Reading a minibinder interface with primosomal replication protein N

Target, primosomal replication protein N from Taylorella (possibly a single domain): MNIVRLDGVIVEASEIRYSPAQVPILDLILEHSSELDLKHSKRKLNFKIMAQASNSLAEEISKITIGTKLEVTGFLSETRKNSSKLRLLIQSFKKI

Starting binder, a helical miniprotein of 86 residues: GTKGMTLDERVEYFRPLFLELIEDYAASFPEIAERLRASAAEYAESGEFDAVMKEIGKTDDEDQQFEWVQETMFGFDNALEERLAQ

Backbone model:
């Protein structure tokens, strides 16, 4: 099972590009911020994650203004064979 | 890697890589996994697949090759999002 649901703000987005198979692809960076309840304190969590959308999602997200917050669902995949460098492959989203 | 391979040799290198990526994807979505594997296997034997893999093989950049093979997985059946929504 490889499913991720994440809130993130679009902080960077490419223009749509087309793969050799003519798949529309959008590359973007999402910034997540949250607060975790720990045993004796609260901890703020902030990080950026590389994300990618394809097909109709690429076209939909490309029209969304940088700085918009999304809830995304997708899965993690490697960016290079046998690498620990990962990317979130978006399957669905909604503005929040 | 693909260094020193001809385009035809690169296609045969990419074919199992594509199917491996399909398998990893299918593992995340068991509801469609059998259909996805069957559809991908049929596509991987097609002339269209060979033509796409030859285009990918024109670059010597192995990271770009990997990325483009992965991206092909998303579009070999233009209804992928429709399948995921079921």
């Amino acid at each position: 099972m490889n499913i991720v649901r994440l809130d993130g703000v679009i902080v960077e987005a490419s223009e749509i590009r087309y793969s050799p198979a003519q798949v529309p692809i959008l590359d973007l960076i999402l910034e997540h911020s949250s607060e975790l309840d720990l045993k004796h304190s609260k901890r703020k969590l902030n990080f950026k994650i590389m994300a990618q959308a394809s097909n109709s999602l690429a076209e939909e997200i490309s029209k969304i203004t940088i700085g918009t917050k999304l809830e995304v669902t997708g899965f993690l995949s490697e960016t290079r064979k046998n690498s620990s460098k990962l990317r979130l492959l978006i399957q669905s989203f909604k503005k929040i | 890697g693909t260094k020193g391979m001809t385009l035809d040799e690169r296609v045969e290198y990419f074919r199992p890589l594509f199917l491996e990526l399909i398998e990893d994807y299918a593992a995340s979505f068991p509801e469609i996994a059998e259909r996805l594997r069957a559809s991908a296997a049929e596509y991987a034997e097609s002339g269209e697949f060979d033509a796409v893999m030859k285009e990918i093989g024109k670059t010597d950049d192995e990271d770009q090759q990997f990325e483009w093979v992965q991206e092909t997985m998303f579009g070999f059946d233009n209804a992928l999002e429709e399948r995921l929504a079921q």

The site spans target strands bearing Arg17, Ile25, Phe75, Arg87 and Leu89, together with loops around Pro20 and Arg80. The binder meets it mainly through helix 4, helped by helices 1 and 3. All structures and binding effects here are computed, not measured. Each candidate is compared with the reference, the best design so far, and mutations always refer to the binder.

What do Glu20Arg, Ile56Val and Trp68Arg do to binding?

Prediction: They weaken it greatly. In the reference, Ile56 (helix 3) and Trp68 (helix 4) both rest against target Pro20, while Glu20 (helix 1) grazes target Lys81. The candidate cannot be placed reliably, so its contacts are unknown. Losing nonpolar cover over the proline may contribute.

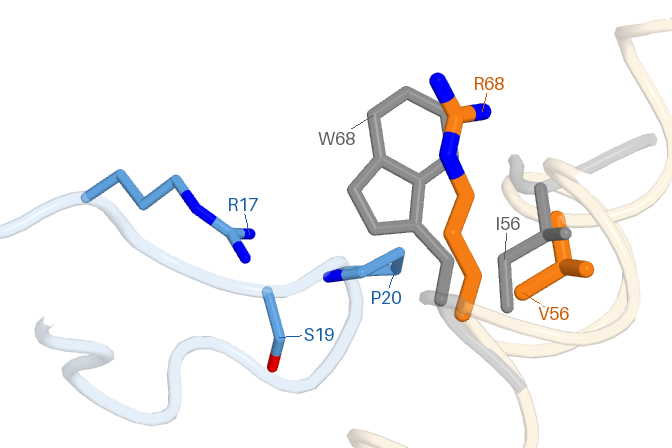
Trp68Arg and Ile56Val near target Arg17, Ser19 and Pro20, with old side chains gray, new ones orange and target residues blue. Only one of the repeated predictions is pictured each time, with dashes for its possible hydrogen bonds; some don't hold up in repeat predictions, and the text doesn't count them.

Would Leu17Trp, Phe66Tyr and Glu71Ser be a gain or a loss for binding?

Prediction: A loss. Trp17 in helix 1 keeps leucine's contact with target Lys81. In helix 4, Tyr66 stays against the target's Glu78–Lys81 stretch and adds a hydrogen bond to Glu78. Ser71, however, gives up glutamate's salt bridge to target Arg17 and hardly reaches target Ser19 and Ile25, a plausible cost.

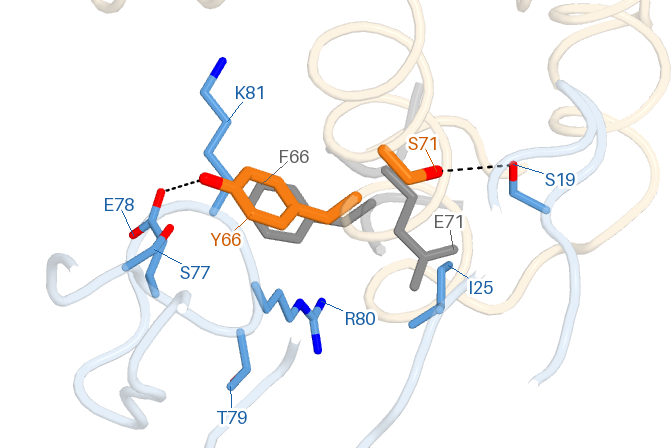
Phe66Tyr and Glu71Ser with target Ser19, Ile25 and Glu78 through Lys81.

Is the Phe66Val, Glu67Tyr, Phe74Leu candidate a stronger binder than the reference, or a weaker one?

Prediction: A much weaker one, with no dependable docked structure. These helix 4 mutations remove the ring lying along target Glu78–Lys81, the carboxylate pairing with target Arg17 and Arg87, and the ring against target Ser54 and Leu89. Their effects cannot be separated.

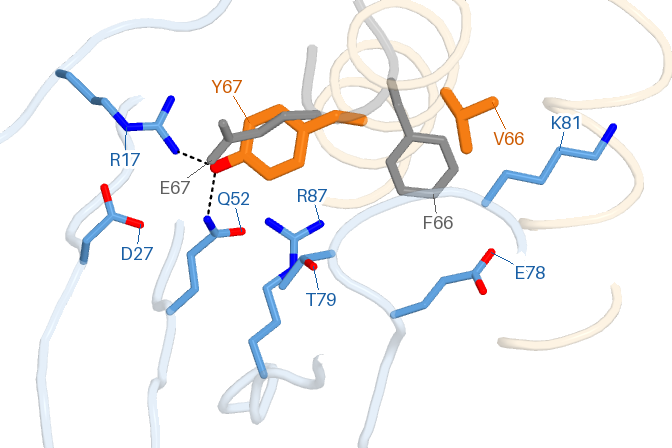
Glu67Tyr and Phe66Val with target Arg17, Glu78, Lys81 and Arg87.

How do Val52Met, Glu55Tyr and Glu81His affect binding?

Prediction: They weaken it sharply. In helix 3, Val52 originally touches target Ala21 and Glu55 skims target Pro20; Glu81 in helix 4 hydrogen-bonds to target Ser56. Larger helix 3 residues might crowd the target loop, but the candidate's placement is too uncertain to tell.

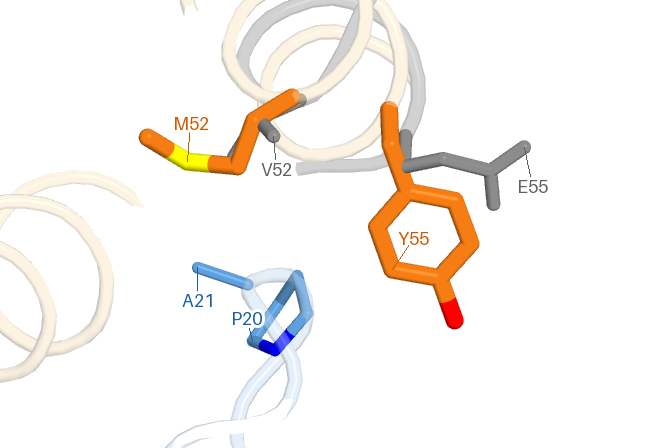
Val52Met and Glu55Tyr beside target Pro20 and Ala21.

Would Phe66His with Gln70Asn be a gain or a loss?

Prediction: A loss. Of phenylalanine's contacts along target Glu78–Lys81, His66 keeps only Arg80. Asn70, a helical turn away and shorter than glutamine, loses the hydrogen bond to target Ser77. Both side chains seem to lack the necessary reach.

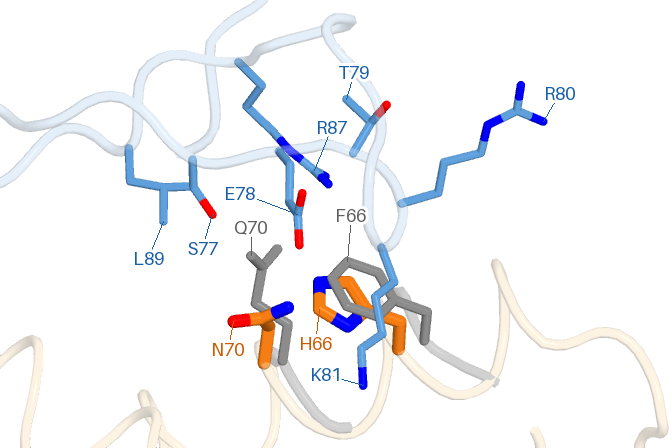
Phe66His and Gln70Asn with target Ser77 through Lys81.

Which describes the Glu71Gln, Phe74Gln candidate, stronger or weaker?

Prediction: Neither; it binds about equally. Gln71 loses the salt bridge to target Arg17 but still lies against target Ser19 and Ile25. Gln74 preserves phenylalanine's contacts with target Ser54 and Leu89 and its backbone hydrogen bond to target Asn55. In this pairing, filling the space appears to matter more than the charge or the ring. The reference stays.

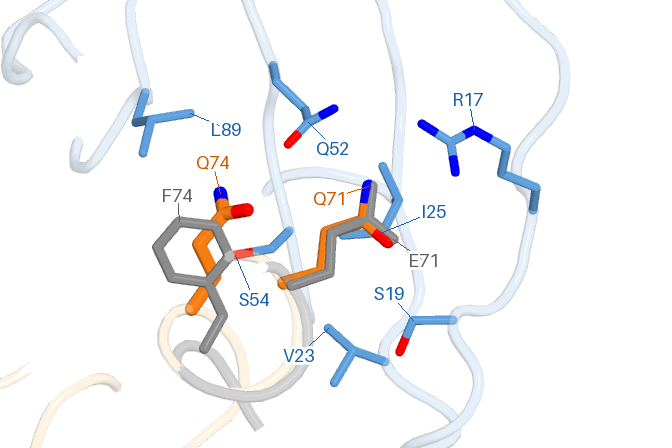
Phe74Gln and Glu71Gln with target Arg17, Ser19, Ile25, Ser54 and Leu89.

What do Gln70Lys, Glu71Phe and Leu84Met do to binding?

Prediction: They weaken it. Lys70 drops the hydrogen bond to target Ser77. Phe71 reaches target Ile25, Gln52 and Ser54 but cannot pair with target Arg17, and Met84, late in helix 4, loosens its contact with target Gln91. Binder Glu67 also loses its bridge to target Arg87. The new contacts apparently fail to repay these losses.

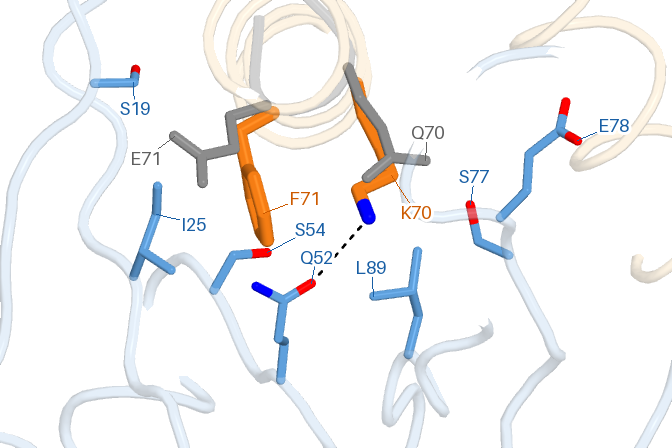
Glu71Phe and Gln70Lys with target Ile25, Gln52, Ser54 and Ser77.

Would Asp8Glu, Glu55Ile and Phe74Leu be a gain or a loss?

Prediction: A gain, and this becomes the reference. Position 8 in helix 1 has no lasting target contact, and Ile55, like glutamate, only brushes target Pro20. Leu74 leaves target Ser54 but keeps target Leu89, a natural nonpolar partner, and the backbone bond to target Asn55. Elsewhere, binder Ser28 gains a hydrogen bond to the target Asn2 backbone, and binder Gln70 meets target Leu89. No single mutation can take the credit.

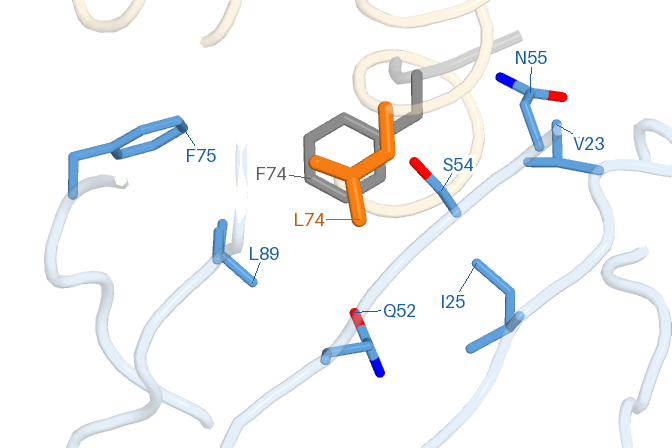
Phe74Leu with target Ser54, Asn55, Phe75 and Leu89.

Is the Phe66Tyr, Asp77Thr candidate stronger or weaker than this reference?

Prediction: Stronger, and both mutations carry forward. Phe66 here touches target Glu78 and Arg80; tyrosine adds target Thr79 and Lys81 and hydrogen-bonds to Glu78. Thr77 in helix 4 gives up a faint contact with target Gln91. The tyrosine offers the likelier explanation, though it is not isolated and earlier appeared in a candidate predicted to be weaker.

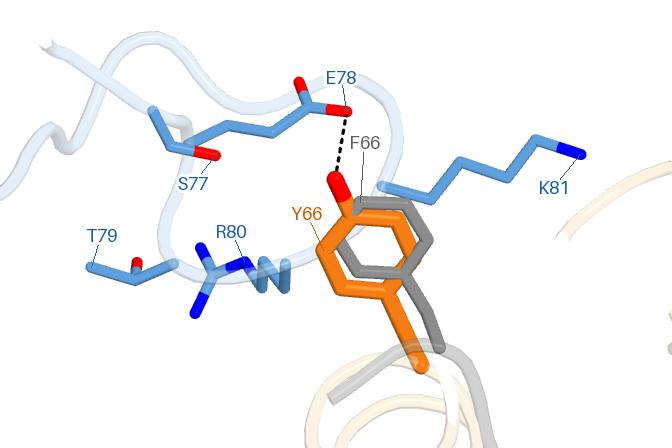
Phe66Tyr beside target Ser77 through Lys81.

How do Ile56Phe, Tyr66Arg and Asn78Pro affect binding?

Prediction: They weaken it greatly. Phe56 still meets target Pro20, but Arg66 loses the hydrogen bond to target Glu78 and most contact with that stretch, where target Arg80 and Lys81 may repel it. Pro78 abandons asparagine's contact with target Asn55 and, lacking a backbone NH, may distort helix 4.

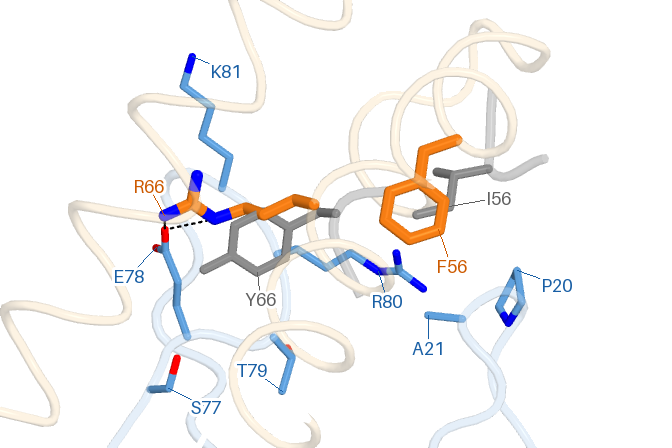
Tyr66Arg and Ile56Phe with target Pro20, Ala21 and Glu78 through Lys81.

Would Phe29His be a gain or a loss?

Prediction: A loss. From the loop after helix 1, Phe29 nestles against target Ile3, Phe75 and Gln91. Histidine trades this for a hydrogen bond to Gln91. Although new hydrogen bonds also appear elsewhere, this lone mutation suggests that the largely nonpolar patch prefers a hydrophobic ring.

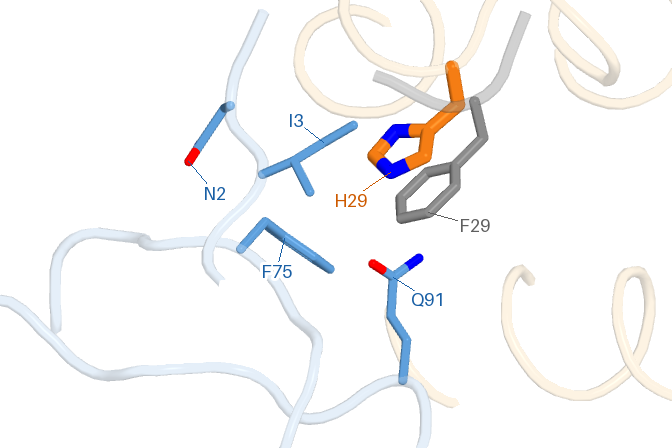
Phe29His with target Asn2, Ile3, Phe75 and Gln91.

Which describes the Tyr66Trp, Glu71Lys candidate, stronger or weaker?

Prediction: Much weaker. Trp66 retains much of tyrosine's contact but loses target Thr79 and the hydrogen bond to target Glu78. Lys71 finds a hydrogen bond to target Gln52, yet forfeits the bridge to target Arg17 and brings positive charge near target Arg87, probably causing repulsion.

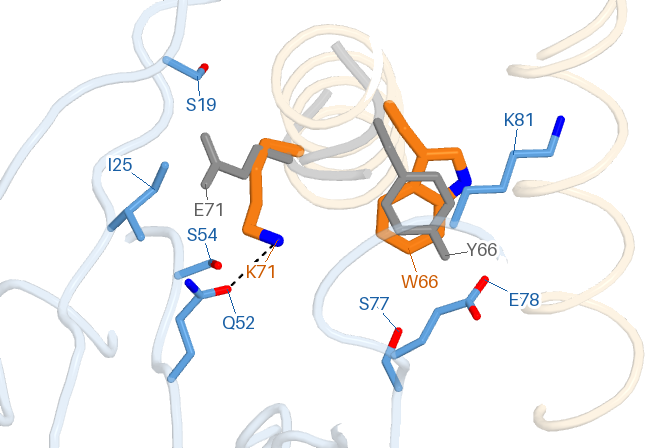
Tyr66Trp and Glu71Lys with target Ile25, Gln52, Glu78 and Lys81.

What do Ala27Trp, Ile56Glu and Gly75Leu do to binding?

Prediction: They weaken it severely, and no trustworthy complex emerges. Ala27 in helix 1 has no persistent target contact in the reference. Glu56 puts charge where isoleucine covers target Pro20, and Leu75 adds bulk where helix 4 passes target Val23 and Asn55. Either could be disruptive.

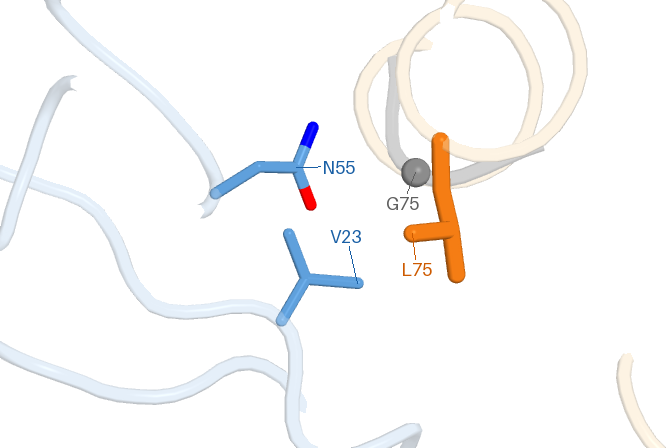
Gly75Leu beside target Val23 and Asn55.

Would Glu67Gln, Trp68Val and Asn78Ser be a gain or a loss?

Prediction: A large loss. Neutral Gln67 cannot keep the salt bridge to target Arg17. Val68 and Ser78 still touch target Pro20 and Asn55, respectively, but binder Ile56 leaves that proline and binder Tyr25 loses its hydrogen bond to target Gln91. The damage seems to spread beyond the mutated positions.

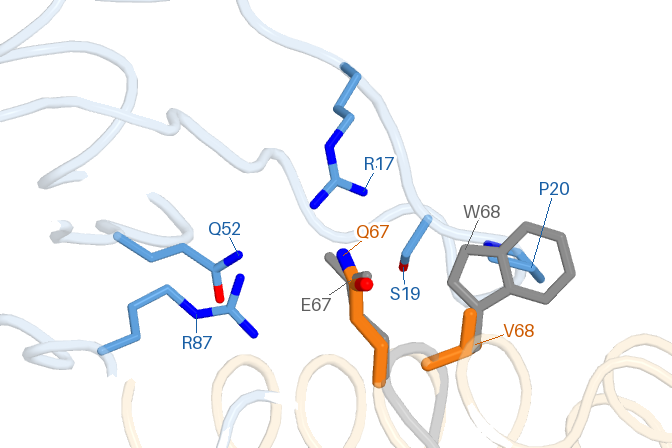
Glu67Gln and Trp68Val with target Arg17, Pro20 and Arg87.

Is the Leu74Tyr, Asn78Trp candidate stronger or weaker?

Prediction: Weaker. Tyr74 gains hydrogen bonds to the backbone of target Gln52 and Ile90, though its own backbone bond to target Asn55 disappears. Trp78 extends beyond Asn55 to target Leu57 and Gln91 and hydrogen-bonds to target Ser56. These richer contacts do not explain the outcome.

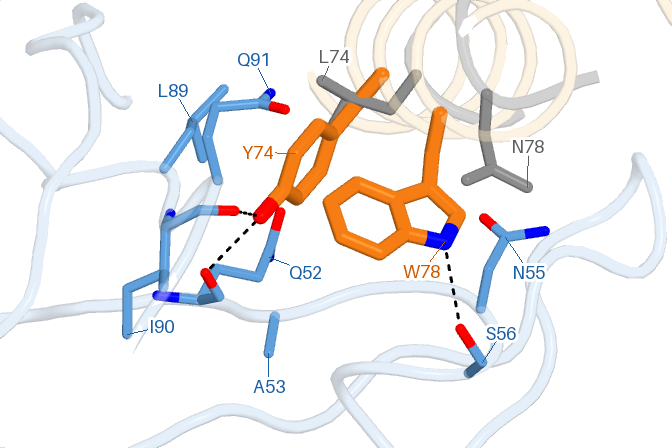
Leu74Tyr and Asn78Trp with target Gln52, Asn55, Ser56, Ile90 and Gln91.

How does Glu81Arg affect binding?

Prediction: It strengthens it, giving a new reference. By now Glu81 only grazes target Gln91, and arginine does the same, so direct contacts offer no explanation. Binder Leu74 gains contact with target Phe75 and binder Asn78 hydrogen-bonds to target Ser54, suggesting that helix 4 settles differently.

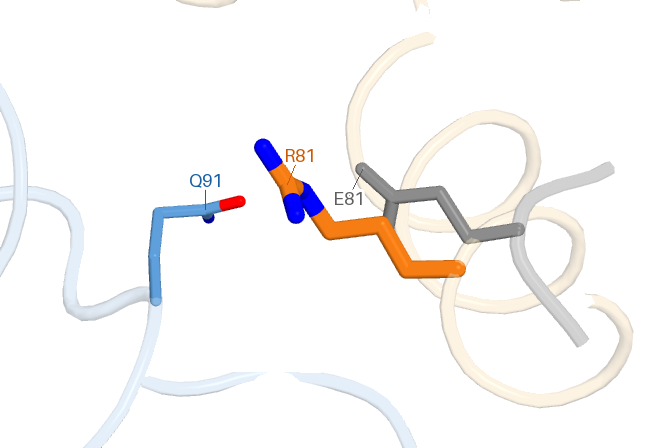
Glu81Arg near target Gln91.

Would Leu74Gly be a gain or a loss?

Prediction: A loss. Removing the side chain ends its contacts with target Phe75 and Leu89, and neighboring binder Gly75 loses a backbone hydrogen bond to target Asn55. Glycine probably leaves a gap and may also loosen the helix.

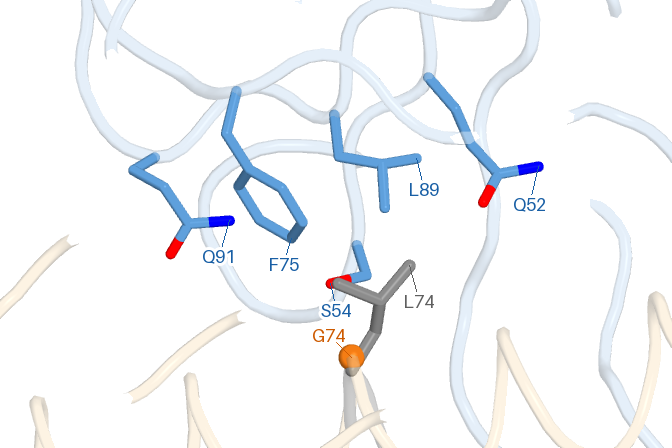
Leu74Gly with target Ser54, Phe75 and Leu89.

Which describes the Glu71Arg candidate, stronger or weaker?

Prediction: Weaker. Arg71 still touches target Ile25, but leaves target Ser19 and replaces the salt bridge with positive charge near target Arg17 and Arg87. Since glutamine was tolerated in an earlier pair, repulsion is a likelier cause than the missing bridge alone.

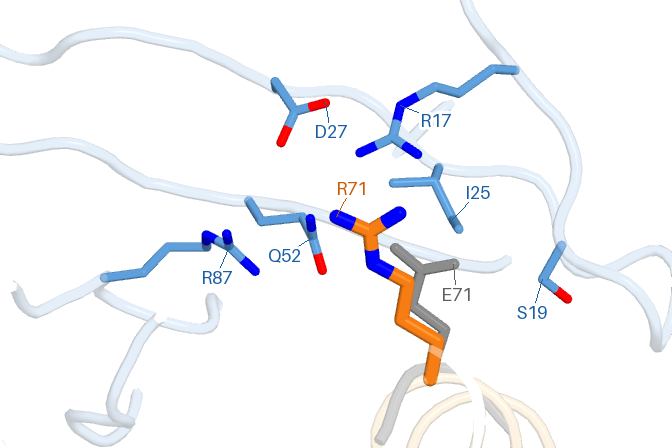
Glu71Arg with target Arg17, Ser19, Ile25 and Arg87.

The best design carries Asp8Glu, Glu55Ile, Phe66Tyr, Phe74Leu, Asp77Thr and Glu81Arg. It is predicted to bind far better than the starting binder, with a confidently modelled interface.

Final binder: GTKGMTLEERVEYFRPLFLELIEDYAASFPEIAERLRASAAEYAESGEFDAVMKIIGKTDDEDQQYEWVQETMLGFTNALRERLAQ

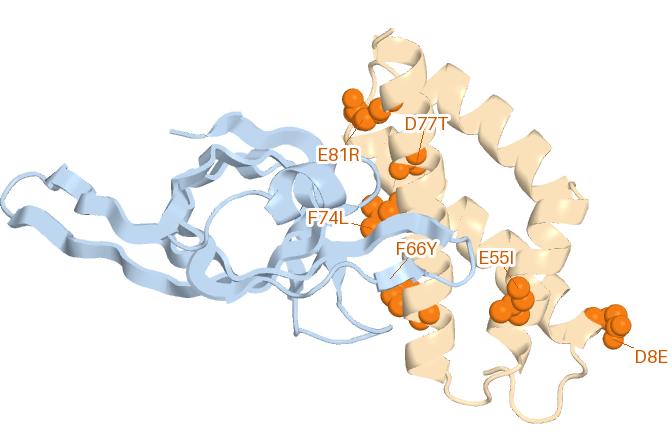
The whole final complex, with the target pale blue, the binder pale orange and side chains that differ from the start as orange spheres.

The predictions favor a binder whose helix 4 carries the interface. Facing target Arg17 and Arg87, they favor glutamate at binder positions 67 and 71, with glutamine apparently tolerable at 71. Position 66 suits tyrosine, which lies along target Glu78–Lys81 and donates a hydrogen bond, while Gln70 reaches target Ser77. Position 74 needs a side chain against target Leu89, leucine in the best design, and arginine beats glutamate at 81, probably indirectly. At the edges, the favored design keeps Phe29 against target Phe75 and nonpolar residues at 52, 55, 56 and 68 around target Pro20 and Ala21.

The clearest things to avoid, each seen in a single mutation, are arginine at 71, glycine at 74 and histidine at 29. Combined mutations more tentatively warn against neutralizing Glu67, charging the residues over target Pro20, enlarging Gly75, placing proline in helix 4, or adding bulk simply to collect contacts.